An antibody Fv against the GIY-YIG domain of UvrC

The surface covered by this antibody Fv lay on the GIY-YIG domain of UvrABC system protein C from Deinococcus geothermalis. It ran from a helix, across a strand bearing acidic and hydrophobic side chains, to a glycine-containing turn.

Target sequence: ASPGVYIFRRGGTPIYIGKAVNLRSRVAQHFKAGGKSGKFTALADSLDFITTRNEVEALILEANLIKQHRPHYNV

Starting design: VH: QVQLVQSGAEVKKPGASVKVSCKASGYTFTSYRLNWMRQAPGQGLEWMGWIVPFFDVSKYADKFQGRVTFTLDTSISTAYMELSRLRSDDTAVYYCAREPNLPTYVVDYWGQGTLVTVSS VL: DVVMTQSPLSLPVTLGQPASISCRSSQSLVDSEGNTYLHWYLQKPGQSPQLLIYKVSNRFSGVPDRFSGSGSGTDFTLKISRVEAEDVGVYYCMQNLRAPTTFGQGTKLEIK

In silico complex, binder last:
């Protein structure tokens, strides 16, 4: 497993931020899904990630990044 | 010690395909994005797209959508670019180039280039 | 697409003299956090491009301090304080804020 946070960006601006226990599996799900996921995966100019030591660190990092950036596709 | 070593020059006929390899060393292959660029003789640089090896996901420039595919063999730290239905204006030197993940977003190291010549 | 326009396209220079290259983008290269995604590359004869300056003004590792970059928004400048023979080649500006990544047309620097 590769826990961490992933960031879809458009024009340098985060448009969706998420966390996962397994980054590869979670991101693959977004590329297969329709609806909201289909929108931000198609719009993104870049996809970045930060691995963390565990899911707790990923949760904390995700929360901080969402609070900081307020990405359009995050609730 | 970062190196990107590309496969050798190729001569192709119109309608064929070409697959260029890019073998990385000196860094963690899956921690960096790879860009593919090309440069026609005497011309400037043109971006073809990127692949994120960690996820095996790619983005292609609209001009190449439908003709180009990026693939990987992470076991040997190697990326591939395959361009199909070649035509004479695809004659160019093709480059792979590394781009750090956060925080820098700068293409820093380039492969040596692969000349692909398309002629009848 | 973000269009990158360089001037001049040809730059003959006497050894030891300064050189200046301009790059203009059709859109701002600044993200919401204030970062500017404008970079400069040198392609020496027969070689692949090499990074000189990233994010407007930061010299890449191993790049001599005679190279400097400046600018903001849409207007950027690369300067060489004293041109040396090894500086010959084609200089490109590049933006990677928006896909597709785009390059200027190149400025060919030659010793006259």

All structures and binding effects here were predicted by a model, and none is an experimental finding. Numbering is sequential along each chain. Binder residues are labelled heavy or light, and all others belong to the target. Each candidate was made from the best design so far, the reference, and compared with it.

1. Heavy F54L replaced a ring that touched Leu23, Arg24 and Phe49. With it in place, the binder was predicted to underperform the reference. Leucine kept the Phe49 contact and a backbone hydrogen bond to Arg24, but seemed too small to cover the helix.

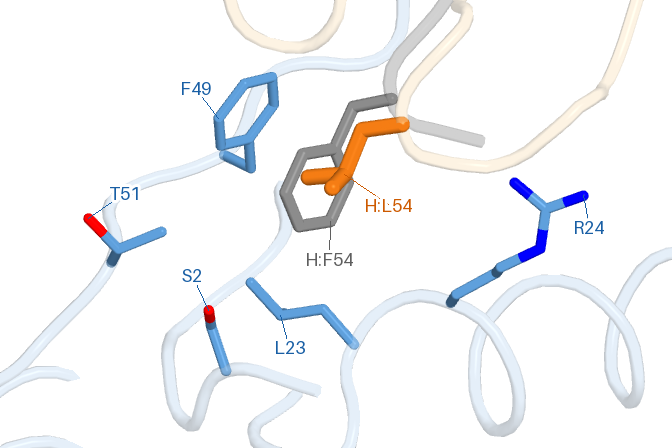
Heavy F54L near Leu23, Arg24 and Phe49, with the old side chain gray, the new orange and target residues blue. Here and below, any dashes link polar atoms that lie close in one sampled model; the text goes by what most predictions agree on, which may be fewer bonds.

2. Heavy F55W enlarged a ring seated among Leu23, Arg24, Val27, Leu47 and Phe49. The computed result was a large loss of binding. No reliable pose emerged, perhaps because the indole fitted this mostly hydrophobic pocket poorly.

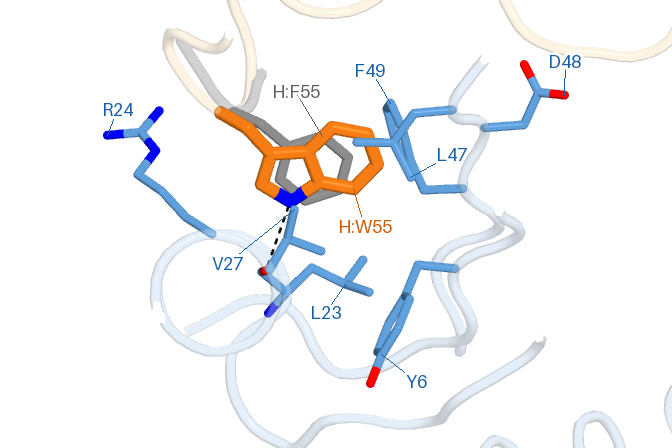
Heavy F55W with Leu23, Val27 and Phe49.

3. Heavy F55Q + light E33D changed that same ring and shortened a glutamate hydrogen-bonded to His69. The model returned severely impaired binding. The pose was uncertain, and although a polar glutamine plausibly suited the pocket badly, neither mutation was isolated.

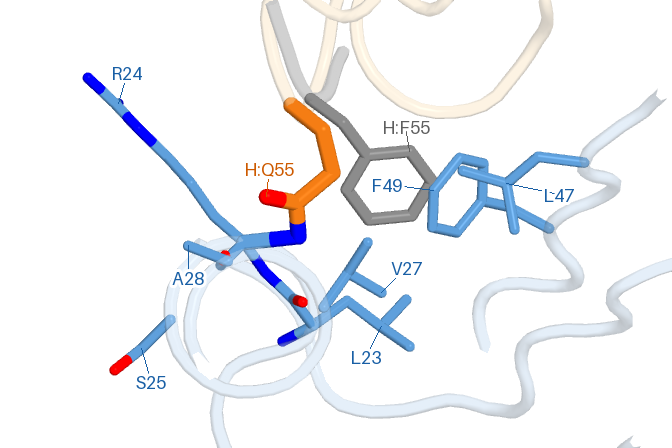
Heavy F55Q with Leu23, Val27 and Leu47.

4. Heavy N101L replaced an asparagine that touched Asp48 and Phe49 and hydrogen-bonded to the latter's backbone. It was expected to leave binding about as it was. Leucine rested against Phe49 alone, where hydrophobic contact may have offset the lost bond.

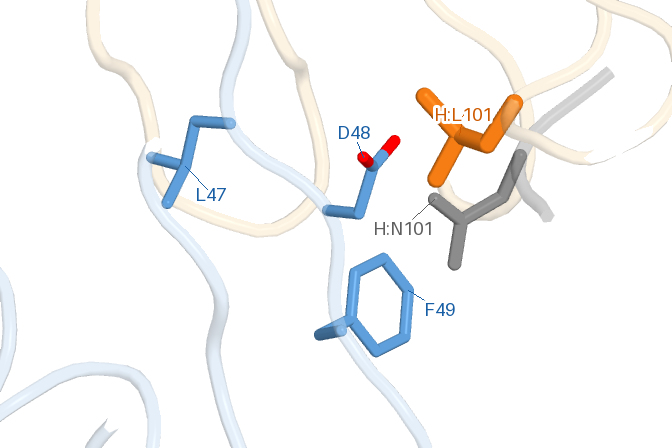
Heavy N101L beside Asp48 and Phe49.

5. Heavy W50M + heavy F55Y altered both the pocket ring and a tryptophan that lay against Asp45 and Ser46, bonding to the Asp45 backbone. In the model, this binder fell far short of the reference. It could not be placed reliably, so contacts offered no explanation.

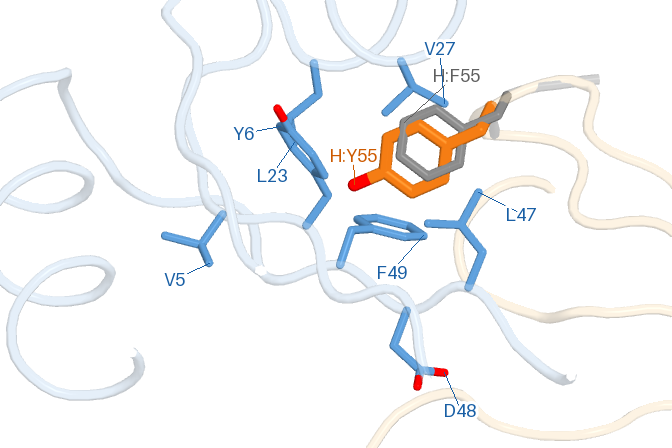
Heavy F55Y, laid onto the earlier design's pose, near Leu23, Val27 and Phe49.

6. Heavy F55Y alone added a hydroxyl to the ring between Val27 and Phe49. The predicted result was a loss of binding. Tyrosine kept the pocket contacts and bonded to the Asp48 backbone, but heavy Asn101 lost its hydrogen bond and heavy Trp50 its packing. Accommodating the hydroxyl apparently disturbed the neighbours.

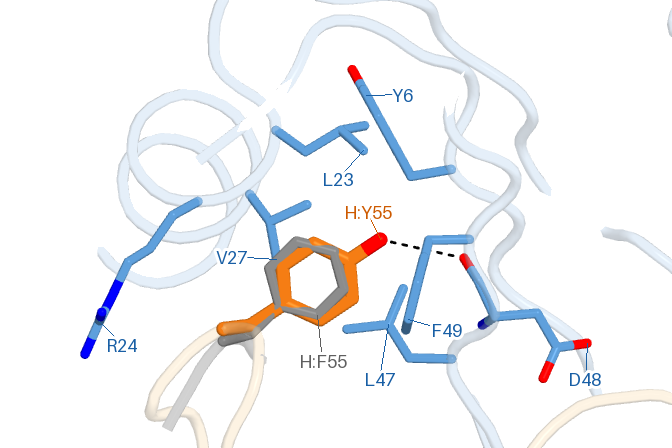
Heavy F55Y with Val27, Asp48 and Phe49.

7. Light T101I changed a CDR-L3 residue with no lasting target contact. The model indicated improved binding, and this candidate became the reference. Isoleucine made no steady contact either, so the interface did not explain the gain.

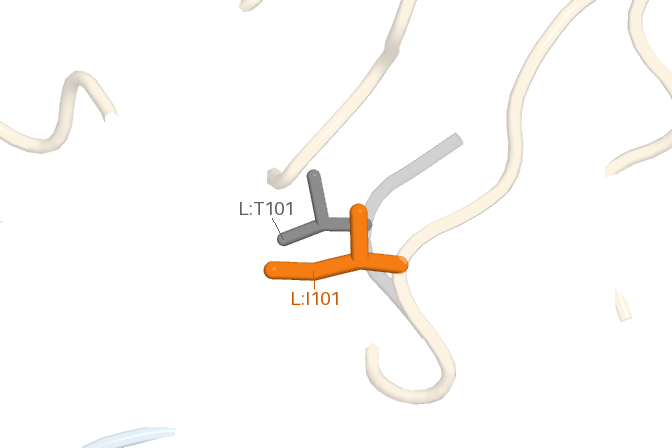
Light T101I, with no target residue close enough to draw.

8. Heavy L102I reshaped a side chain lying against Asp48 and Ile50. Binding was expected to stay about the same, and the mutation was not kept. Isoleucine touched the same residues, suggesting that either branching pattern fitted.

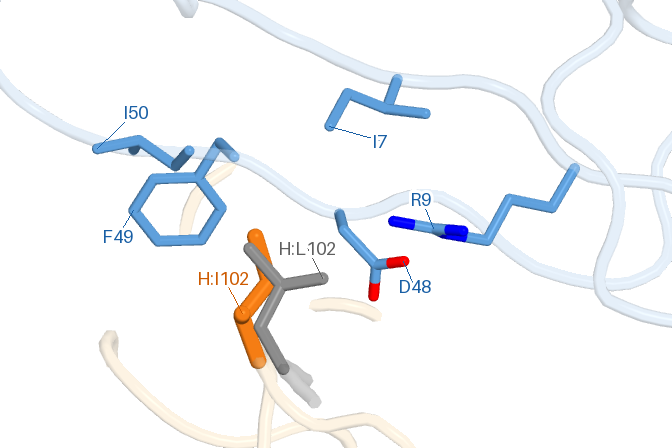
Heavy L102I beside Asp48 and Ile50.

9. Heavy W50R put a positive charge in place of the indole over Asp45 and Ser46. The modelled binder roughly matched the reference, which stayed unchanged. Arginine kept the bond to the Asp45 backbone but not the packing, and heavy Lys59 lost its bonds to Ala42 and Ala44. Attraction to this acidic stretch may have compensated.

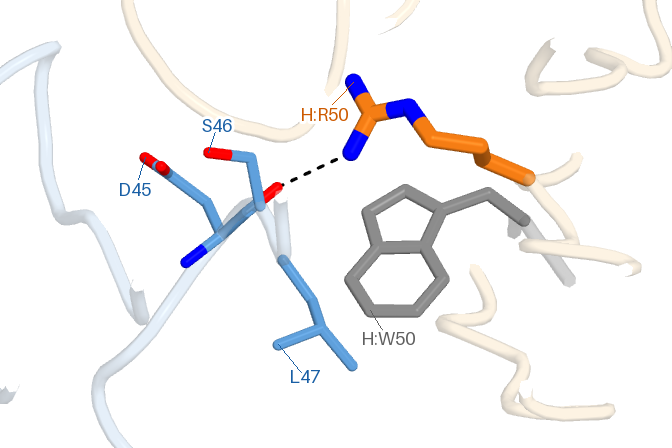
Heavy W50R beside Asp45 and Ser46.

10. Heavy V57I + heavy P103A changed a valine touching Phe31 and a proline without steady target contact. The computed result was a gain in binding, and both were carried forward. Isoleucine still met Phe31, while alanine stayed clear of the target. Fuller packing or altered loop flexibility could have helped, but neither mutation was tested alone.

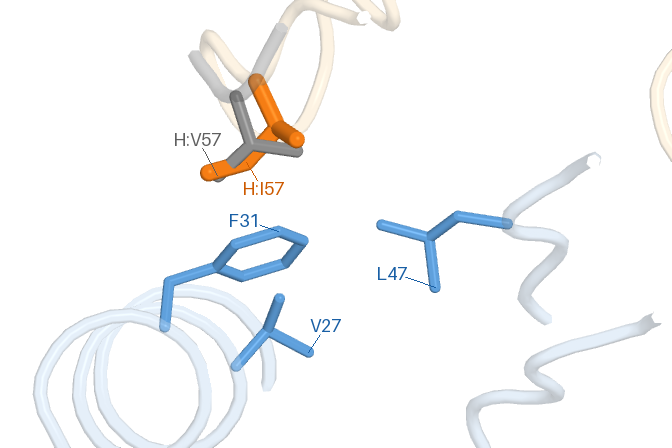
Heavy V57I with Val27, Phe31 and Leu47.

11. Light A99I enlarged a residue that touched Asp45 and bonded to it through its own backbone. The model reported improved binding, making this the reference. Isoleucine kept the same contacts, so the cause was unclear, though it may have buried more surface.

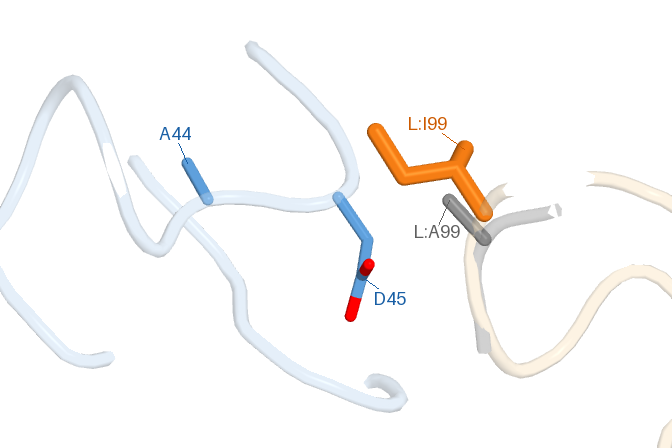
Light A99I beside Ala44 and Asp45.

12. Heavy I57V + light I99A reverted two isoleucines, the first now touching Phe31 and Leu47, the second Asp45. The pair was expected to weaken binding. Valine no longer reached Leu47, and heavy Lys59 lost a bond to Thr41. Alanine retained its contacts, but had already fared worse than isoleucine there, so valine's share was unknown.

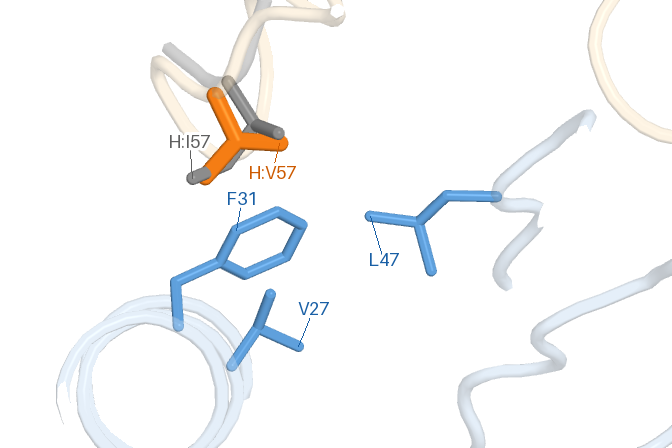
Heavy I57V with Phe31 and Leu47.

13. Heavy F55W, made in the current reference, again replaced the ring among Leu23, Val27 and Phe49. The binder was predicted to underperform by a wide margin. Tryptophan reached Tyr6 and Asp48 and traded packing against Leu23 for a bond to its backbone, while heavy Trp50 lost Ser46. The new contacts apparently could not make up for an oversized ring.

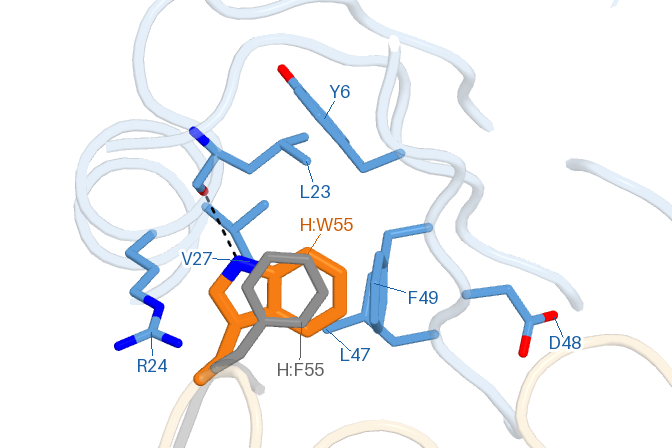
Heavy F55W with Tyr6, Leu23 and Asp48.

14. Heavy Y105N + light I99A removed a tyrosine that touched and hydrogen-bonded to Arg9 and Asp48, along with the isoleucine at Asp45. Computed binding showed a loss relative to the reference. Asparagine only grazed Asp48, probably being too short, while alanine still held Asp45. The light reversion could itself have accounted for the decline.

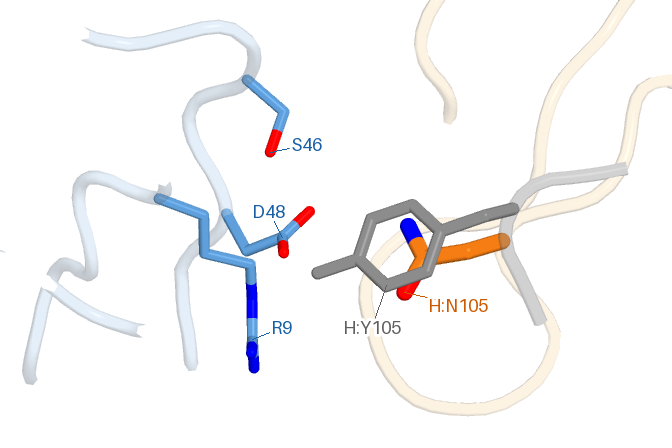
Heavy Y105N near Arg9 and Asp48.

15. Heavy F54Y added a hydroxyl to the ring covering Leu23, Arg24, Phe49 and now Thr51. The model gave essentially unaltered binding, and the reference stood. Tyrosine kept all but Thr51, suggesting that an aromatic ring supplied the coverage leucine had lacked.

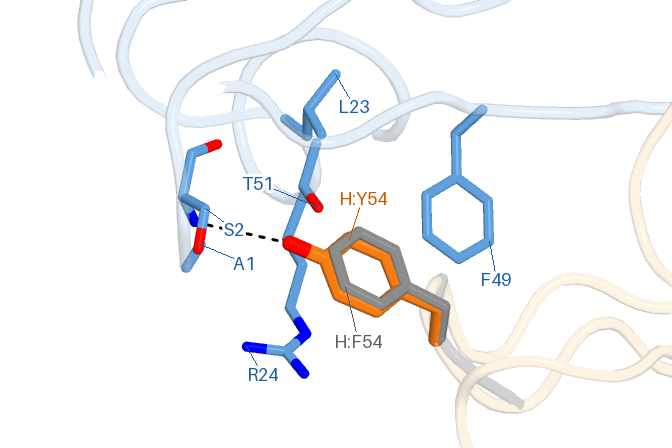
Heavy F54Y with Leu23, Arg24 and Phe49.

16. Heavy R33Y replaced an arginine salt-bridged to Asp48. It was expected to leave binding much as before, and was not adopted. Tyrosine touched Ser46 and hydrogen-bonded to Asp48 and the Leu47 backbone, while heavy Tyr105 lost its hold on Asp48. These gains and losses plausibly cancelled.

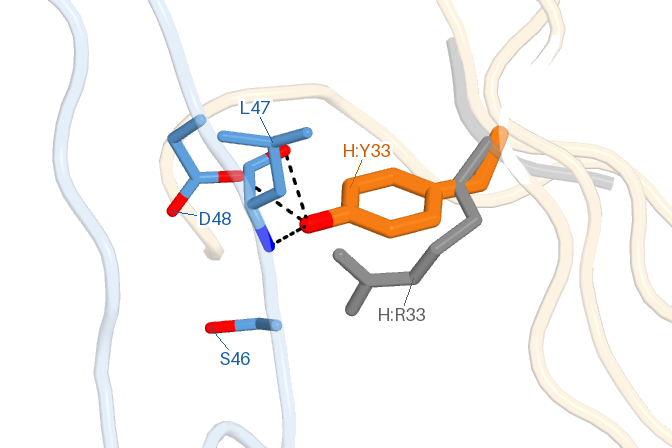
Heavy R33Y beside Ser46, Leu47 and Asp48.

17. Light S32G + light L97G removed a serine hydrogen-bonded to Thr13 and a leucine touching Gly11. The binder was predicted roughly to match the reference, which was retained. Light Gly32 only brushed Thr13, but light Gly97 bonded to Gly11 backbone to backbone, and light Asp31 and light Tyr37 met Gly12. A closer approach to the turn may have made up for the missing side chains.

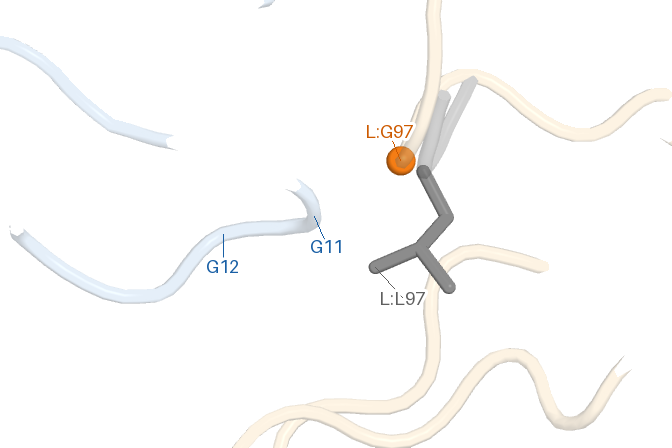
Light L97G beside Gly11 and Gly12.

18. Heavy K59I replaced a lysine hydrogen-bonded to the backbones of Thr41, Ala42 and Ala44. The predicted result was a loss of binding. Isoleucine found no lasting contact, and heavy Trp50 lost its packing against Asp45. The lysine's amine probably suited the exposed carbonyls at this helix end, which a hydrocarbon could not satisfy.

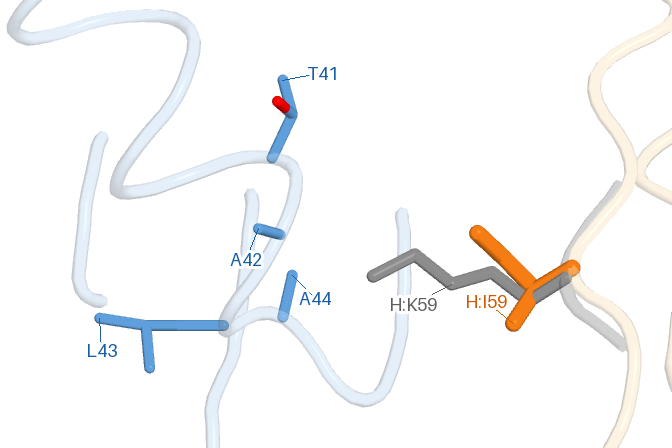
Heavy K59I near Thr41, Ala42 and Ala44.

The best design overall was candidate 11, carrying heavy V57I + heavy P103A + light A99I + light T101I. It had a confidently modelled interface and was predicted to bind far better than the start.

Final design: VH: QVQLVQSGAEVKKPGASVKVSCKASGYTFTSYRLNWMRQAPGQGLEWMGWIVPFFDISKYADKFQGRVTFTLDTSISTAYMELSRLRSDDTAVYYCAREPNLATYVVDYWGQGTLVTVSS VL: DVVMTQSPLSLPVTLGQPASISCRSSQSLVDSEGNTYLHWYLQKPGQSPQLLIYKVSNRFSGVPDRFSGSGSGTDFTLKISRVEAEDVGVYYCMQNLRIPITFGQGTKLEIK

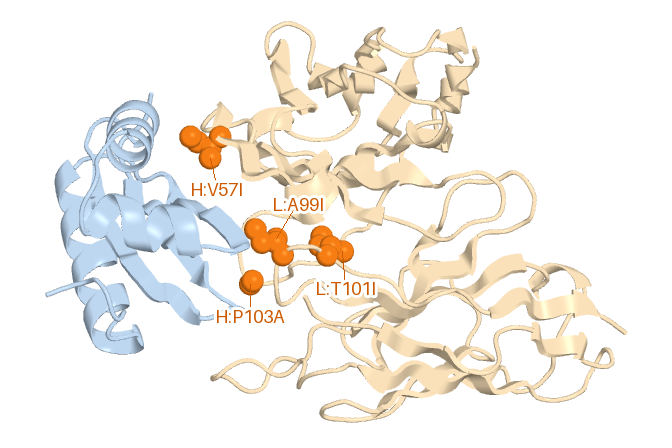
The final complex, with the target pale blue, the binder pale orange and side chains that differ from the start as orange spheres.

What, then, did this target want? Above all, the predictions favored phenylalanine at heavy 55, in the pocket formed by Leu23, Arg24, Val27, Leu47 and Phe49. They also favored an aromatic ring at heavy 54 and lysine at heavy 59, facing the backbone around Ala42. The gains came from isoleucine at light 99 beside Asp45, isoleucine at light 101 away from the target, and heavy Ile57 together with heavy Ala103.

Along the strand, heavy Arg33, heavy Trp50, heavy Asn101 and heavy Leu102 each tolerated the single substitution tried, as did the light residues changed at the turn. Heavy Tyr105, bridging Arg9 and Asp48, seemed worth keeping, though it was never changed alone. The predictions argued against a larger or more polar residue at heavy 55, a smaller aliphatic one at heavy 54, and a hydrophobic replacement for heavy Lys59.